Q: The target is a DUF7793 domain-containing protein from Flavobacteriales.

Target sequence: MVETLVNSQISTLDALKGRKLHSKEFDKHFVTIYDSGILLFEVKRDAIVTARDLEQTRAWLSHFGERKYLNLFIARTRAEVEDDFRLDAATSNQYTIADAIVVNGISQRIMANLYLRFNKPATPTKVFADEESAAFWLMSFT

Starting minibinder: RRRRFRFASADDSDDEVVRTRVDYLRELLEGRIGPDSAMDFFFFLLASPSLSDDQARRIEEQLQ

The two are predicted to dock like this:
Amino acid sequence: MVETLVNSQISTLDALKGRKLHSKEFDKHFVTIYDSGILLFEVKRDAIVTARDLEQTRAWLSHFGERKYLNLFIARTRAEVEDDFRLDAATSNQYTIADAIVVNGISQRIMANLYLRFNKPATPTKVFADEESAAFWLMSFT
Amino acid sequence: RRRRFRFASADDSDDEVVRTRVDYLRELLEGRIGPDSAMDFFFFLLASPSLSDDQARRIEEQLQ
Repeated sequence: MVETLVNSQISTLDALKGRKLHSKEFDKHFVTIYDSGILLFEVKRDAIVTARDLEQTRAWLSHFGERKYLNLFIARTRAEVEDDFRLDAATSNQYTIADAIVVNGISQRIMANLYLRFNKPATPTKVFADEESAAFWLMSFT
Repeated sequence: RRRRFRFASADDSDDEVVRTRVDYLRELLEGRIGPDSAMDFFFFLLASPSLSDDQARRIEEQLQ
């Protein structure tokens, strides 16, 4: 069957994301935009992420207009966040249709459940154990 | 303006690692801060991969 051959060369995750349209390597992270509308956000191992890194991302995204994205955040990479960090939520939401966050391990899942029990983000947001499940959920907004 | 929070890191004591996260989550519970963006949530989770399972369960227990 032709489907079997195609699937053996392209993972399901790659099929859901589609082709890369734009990508940029920043000092602390990568951002990749796919033709599916998925925006992949990956922090480099051992990076210390700051609000300025996110401002640089927003400045780059602004070059593509007022487009909104299906955001896929990878939280399983070992990294740190600068102390006393908080973003302006209104600015963060301007580029978002929905957010999927991929975590690993029991401690992050406990933290995610606690966070969501006490509060919820303004945009549709869900936590996943793997990228494929996250991408599948994001595509339901299309 | 919203208050900023510090998450204790690997060089801090176990009690500080737990306490700083409990403090943050209690502020959310009491409605004094709001996670209006998924980016704040992402950063909270990004700061959590170094937590031991024991530390995470201690945080959960203190928020019961």

A: All structures and binding outcomes here are computed predictions, not measurements.

Q: What does Leu45→Ser do to the binder?

A: Leu45, in helix 2, rests against target Ile101, Met111 and Ala112, with a backbone hydrogen bond to Gln108. Predicted affinity decreases sharply, so leucine stays. No reliable binding pose emerges, probably because small, polar serine cannot fill this hydrophobic site.

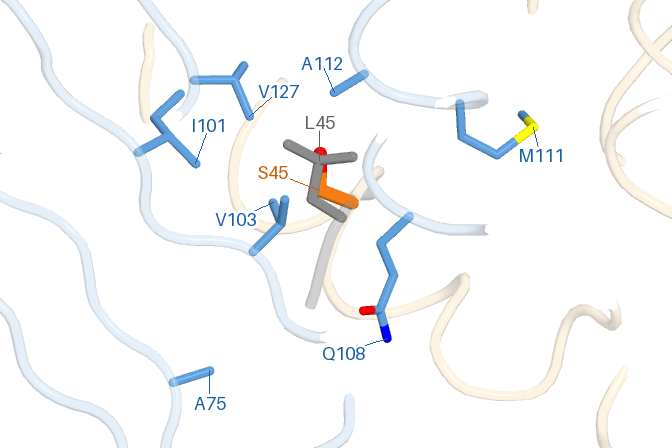
Leu45→Ser, with the old side chain gray, the new one orange and target residues, including Ile101, Met111 and Ala112, blue. Here and below, any dashes link polar atoms that lie close in one sampled model; the text goes by what most predictions agree on, which may be fewer bonds.

Q: What about Phe5→Tyr + Phe41→Tyr?

A: Binder Phe5, in a loop, pairs its backbone with target Asp84. Binder Phe41, in helix 2, sits among target Ile101, Ala112, Tyr115, Leu116, Thr125 and Val127. The variant is strongly disfavored by the calculation and is dropped. It has no dependable pose. Burying a hydroxyl at position 41 may be costly, but neither change is tested alone.

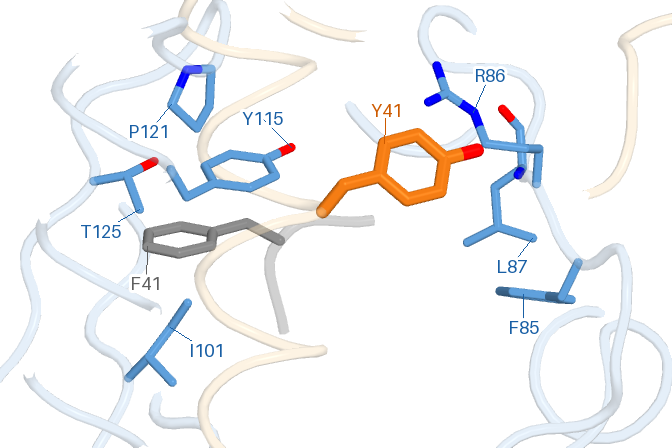
Phe41→Tyr, laid onto the parent's pose, near target Ile101, Tyr115 and Thr125.

Q: How does Phe43→Leu fare?

A: Phe43, in helix 2, contacts target Val49, Leu54, Val81 and Phe85. Predicted affinity is about the same, and the parent stays. Leucine retains these partners except Leu54, suggesting that a smaller hydrophobic side chain can do most of the ring's work.

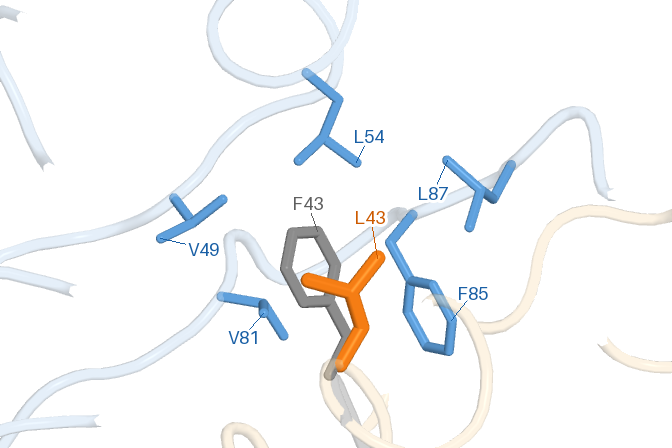
Phe43→Leu among target Val49, Leu54, Val81 and Phe85.

Q: And Asp40→Tyr?

A: Asp40, also in helix 2, hydrogen-bonds to the backbone of target Leu87. The predicted effect is negative, so aspartate remains. Tyrosine instead leans on target Phe85 and Arg86, while binder Tyr24 loses its hydrogen bond to that arginine. The bulky ring may disturb more than its packing repays.

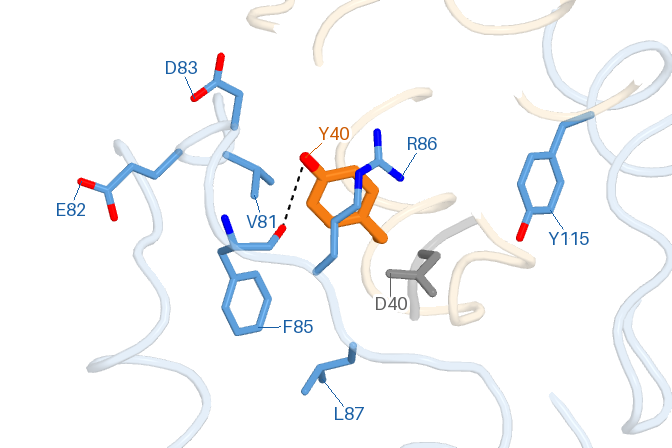
Asp40→Tyr beside target Phe85, Arg86 and Leu87.

Q: What comes of Leu29→Phe + Phe41→Ile?

A: Leu29, in helix 1, touches target Phe118, while binder Phe41 fills the site around target Ile101 and Tyr115. The predicted effect is neutral, and neither change is kept. Phe29 still meets target Phe118, and Ile41 retains target Ile101, Tyr115 and Leu116. Position 41 apparently needs no ring, although the changes could offset each other.

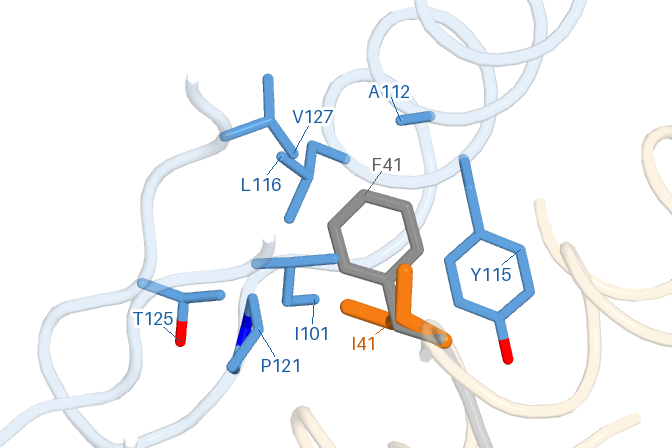
Phe41→Ile with target Ile101, Tyr115 and Leu116.

Q: What happens with Pro35→Gly?

A: This loop proline lies against target Tyr115 and Asn119. Predicted affinity hardly moves, so the parent stands. Glycine only grazes target Ser92, and the pose shifts, bringing binder Phe7 and Tyr24 against target Leu87. Those contacts may compensate for the proline's.

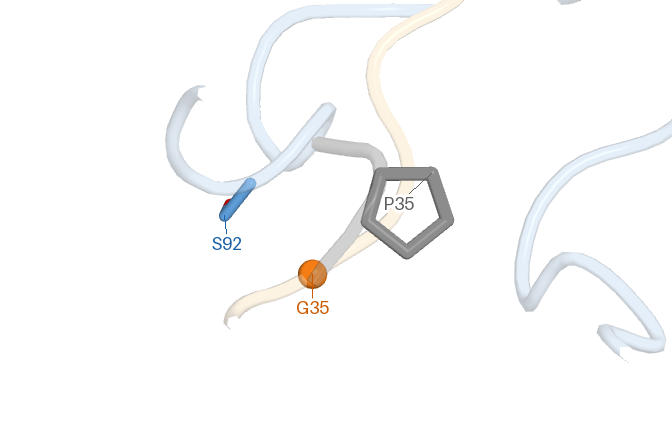
Pro35→Gly near target Ser92, with the parent laid onto the new pose.

Q: And Leu29→Arg?

A: Leu29's partner is target Phe118. The change is expected to enhance affinity, and this variant becomes the parent. Arginine keeps that contact, while binder Met39 gains target Phe41 and binder Leu46 gains target Glu80, though other contacts disappear. Arginine's long chain may cover the ring while leaving its charge in water, but the contacts offer no clear explanation.

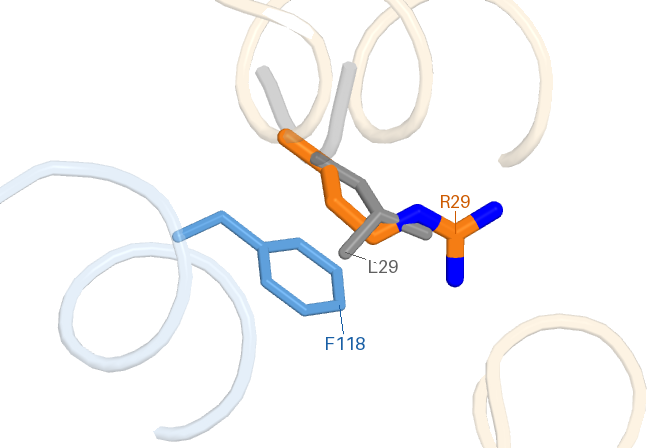
Leu29→Arg beside target Phe118.

Q: What does Ser48→Asn + Ala56→Pro do?

A: Loop residue Ser48 has no stable partner in this parent, and Ala56, in helix 3, touches target Ser107 and Ile110. The pair is disfavored by the calculation and is discarded. Asn48 reaches target Met111, and Pro56 keeps alanine's partners. Proline may strain the helix, though its effect cannot be separated from asparagine's.

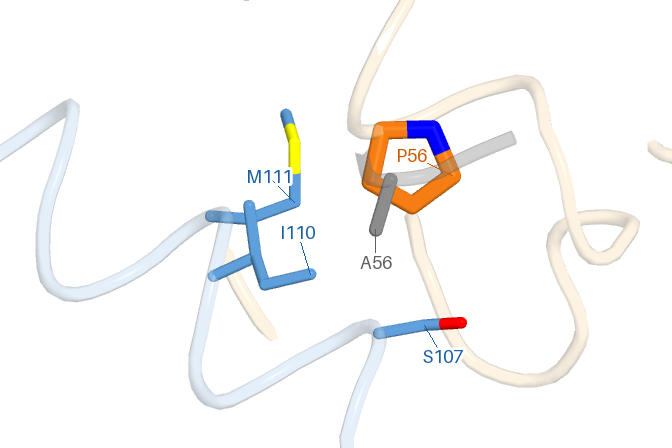
Ala56→Pro near target Ser107, Ile110 and Met111.

Q: How about Asp36→Ser + Asp53→Asn?

A: Loop residue Asp36 lies against target Tyr115 and hydrogen-bonds to it and Asn119. Asp53, in helix 3, touches target Ile106 and hydrogen-bonds to Ser107. Predicted affinity is essentially unchanged, leaving the parent in place. Ser36 keeps the bond to target Tyr115, and Asn53 only the contact with target Ile106. The lost bonds may contribute little, since water can replace such partners.

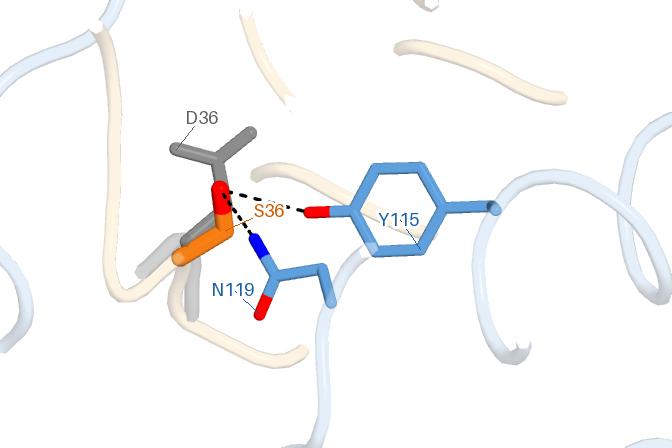
Asp36→Ser with target Tyr115 and Asn119.

Q: What follows from Phe44→Asn?

A: Phe44, in helix 2, presses against target Met111 and Tyr115. The predicted effect is strongly negative, so phenylalanine stays. Asparagine merely brushes Tyr115, and binder Asp36 loses its hold on that same target residue. A short amide probably cannot replace the ring's broad nonpolar surface.

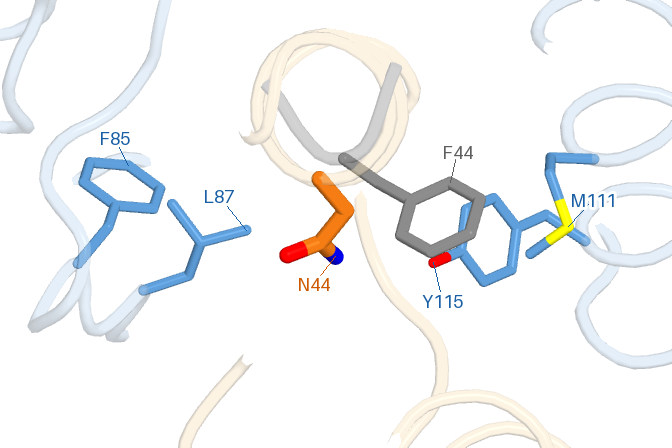
Phe44→Asn near target Phe85, Met111 and Tyr115.

Q: And Ala56→Val?

A: Ala56 faces target Ser107 and Ile110. The calculation shows no clear preference, and alanine is retained. Valine contacts target Ile110 and Met111, and the binder's N-terminal loop gains polar contacts while others are lost. There seems to be room for a slightly larger side chain, without net benefit.

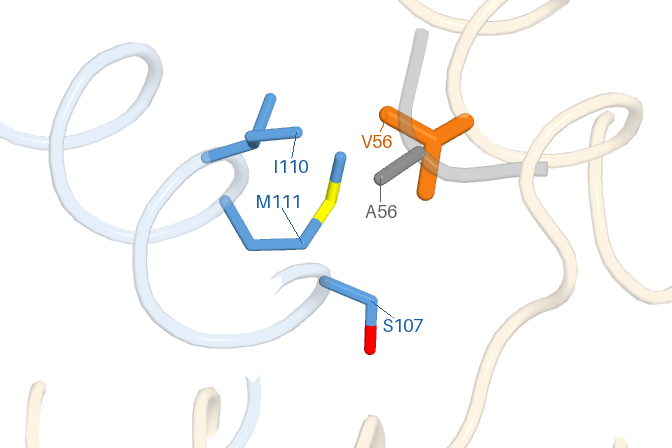
Ala56→Val beside target Ser107, Ile110 and Met111.

Q: What about Phe44→Ser?

A: This again replaces the ring lying on target Met111 and Tyr115. It is expected to reduce affinity greatly and is not kept. Serine makes no lasting target contact. Both polar replacements suggest that this patch needs substantial hydrophobic cover.

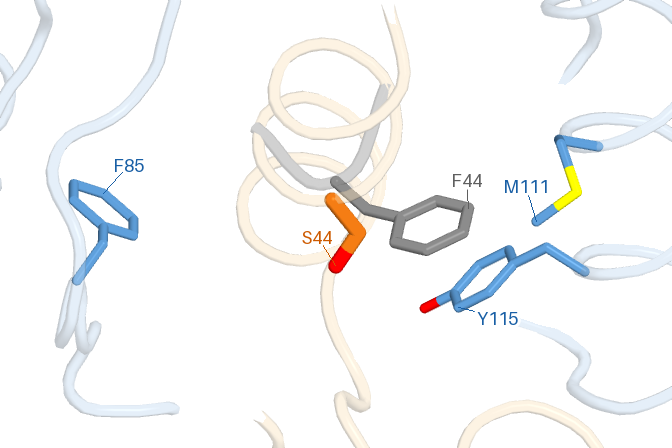
Phe44→Ser with target Phe85, Met111 and Tyr115.

Q: How does Ile59→Met compare with the parent?

A: Ile59, in helix 3, contacts target Met111. Predicted affinity decreases, so isoleucine remains. Methionine reaches target Leu114 as well as Met111, but binder Leu25 loses target Phe118. The longer, flexible chain may unsettle neighboring packing despite its extra reach.

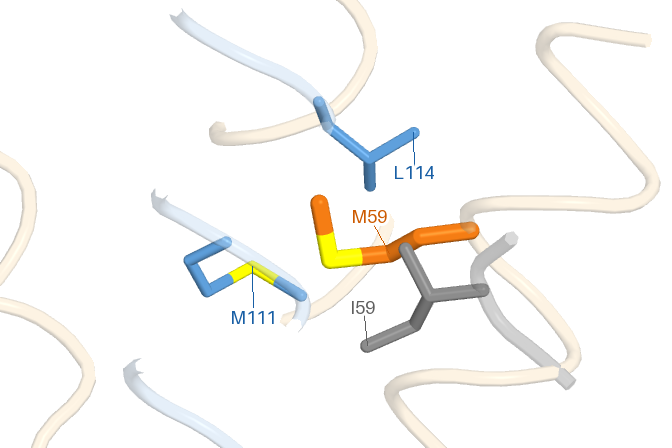
Ile59→Met near target Met111 and Leu114.

Q: What happens with Phe41→Met + Leu46→Ile?

A: Both lie in helix 2. Binder Phe41 spans the site from target Ile101 to Thr125 and Val127, while Leu46 touches target Ala75, Ala79 and Glu80. The pair is favored by the calculation and becomes the parent. Met41 retains target Ile101, Ala112, Tyr115 and Leu116, and Ile46 moves onto target Val81. Flexible methionine and branched isoleucine may fit these surfaces more comfortably, but neither can be credited alone.

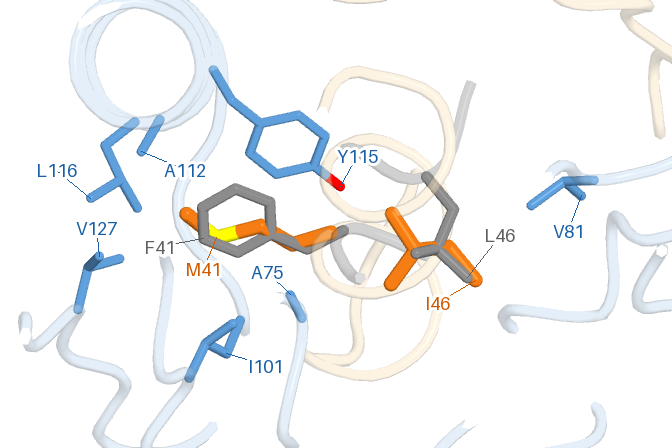
Phe41→Met + Leu46→Ile among target Val81, Ile101, Tyr115 and Leu116.

Q: And Phe5→Met?

A: In this parent, loop residue Phe5 only skims target Asp83 and Phe85. Predicted affinity increases, and the change is carried forward. Methionine just grazes target Arg86, so its own contacts do not explain the gain. The effect may be indirect: binder Ile46 now pairs its backbone with target Val81, and binder Ser48 hydrogen-bonds to target Glu80.

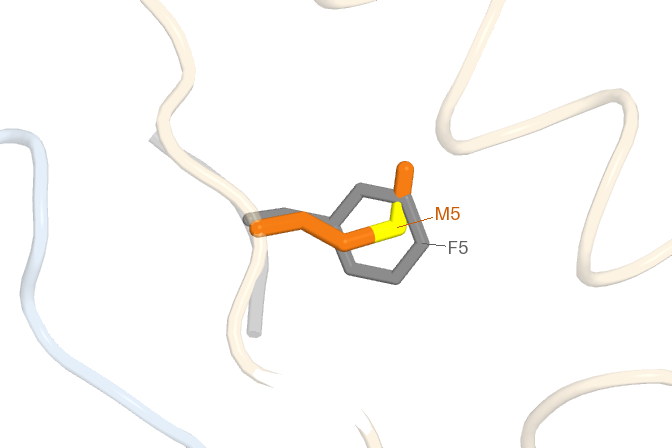
Phe5→Met, with the parent laid onto the new pose and no target residue near enough to draw.

Q: What does Met39→Phe do?

A: Met39, in helix 2, now touches target Phe73. The predicted effect is negative, so methionine stays. The ring adds target Phe41 and Leu54, but the hydrogen bonds from binder Ile46 and Ser48 to target Val81 and Glu80 disappear. Its rigid bulk may nudge the helix away from that target loop.

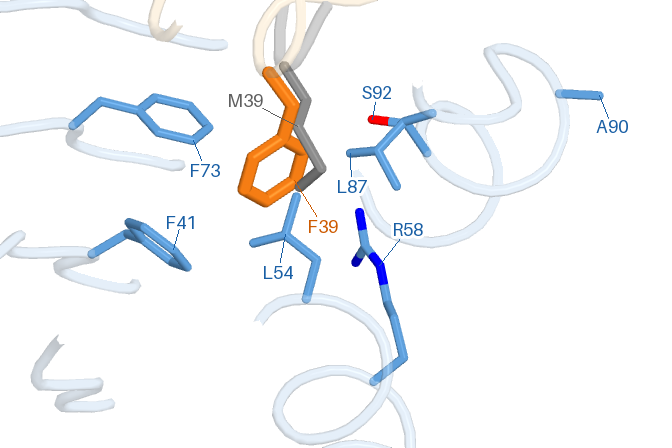
Met39→Phe among target Phe41, Leu54 and Phe73.

Q: Which design comes out best?

A: The one carrying Phe5→Met + Leu29→Arg + Phe41→Met + Leu46→Ile. It is strongly favored over the start by the calculation, and its interface is predicted with confidence.

Final sequence: RRRRMRFASADDSDDEVVRTRVDYLRELREGRIGPDSAMDMFFFLIASPSLSDDQARRIEEQLQ

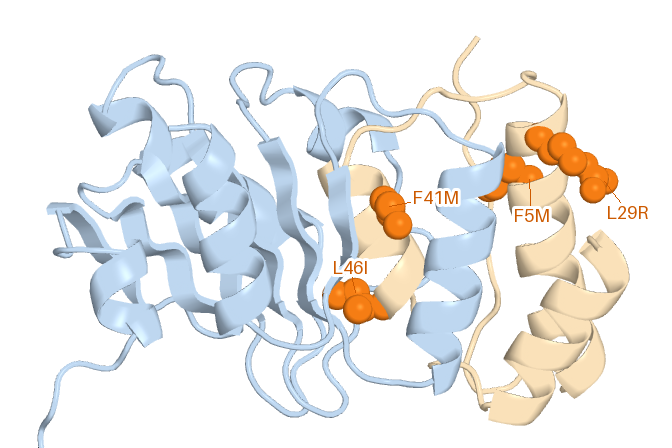
The final complex, with the target pale blue, the binder pale orange and side chains that differ from the start as orange spheres.

Q: What does this target want from a binder?

A: The predictions favor a hydrophobic helix 2, with a large nonpolar residue at binder position 44 against target Met111 and Tyr115, and leucine at 45 against target Met111 and Ala112. Binder Phe42 lies across the target's strands, though it is never varied, and position 43 accepts phenylalanine or leucine. Binder Met41 and Ile46 are favored together.

Around this core, the predictions favor binder Arg29 against target Phe118, Ile59 against target Met111, and Met5 in the N-terminal loop. Hydrogen bonds to target Glu80 and Val81 may also help.

They disfavor small polar residues at binder positions 44 and 45 most clearly, and also phenylalanine at 39, tyrosine at 40 and methionine at 59, even though these reach additional target residues. Tyrosine at 41 and proline at 56 are suspect, but each appears only alongside another change.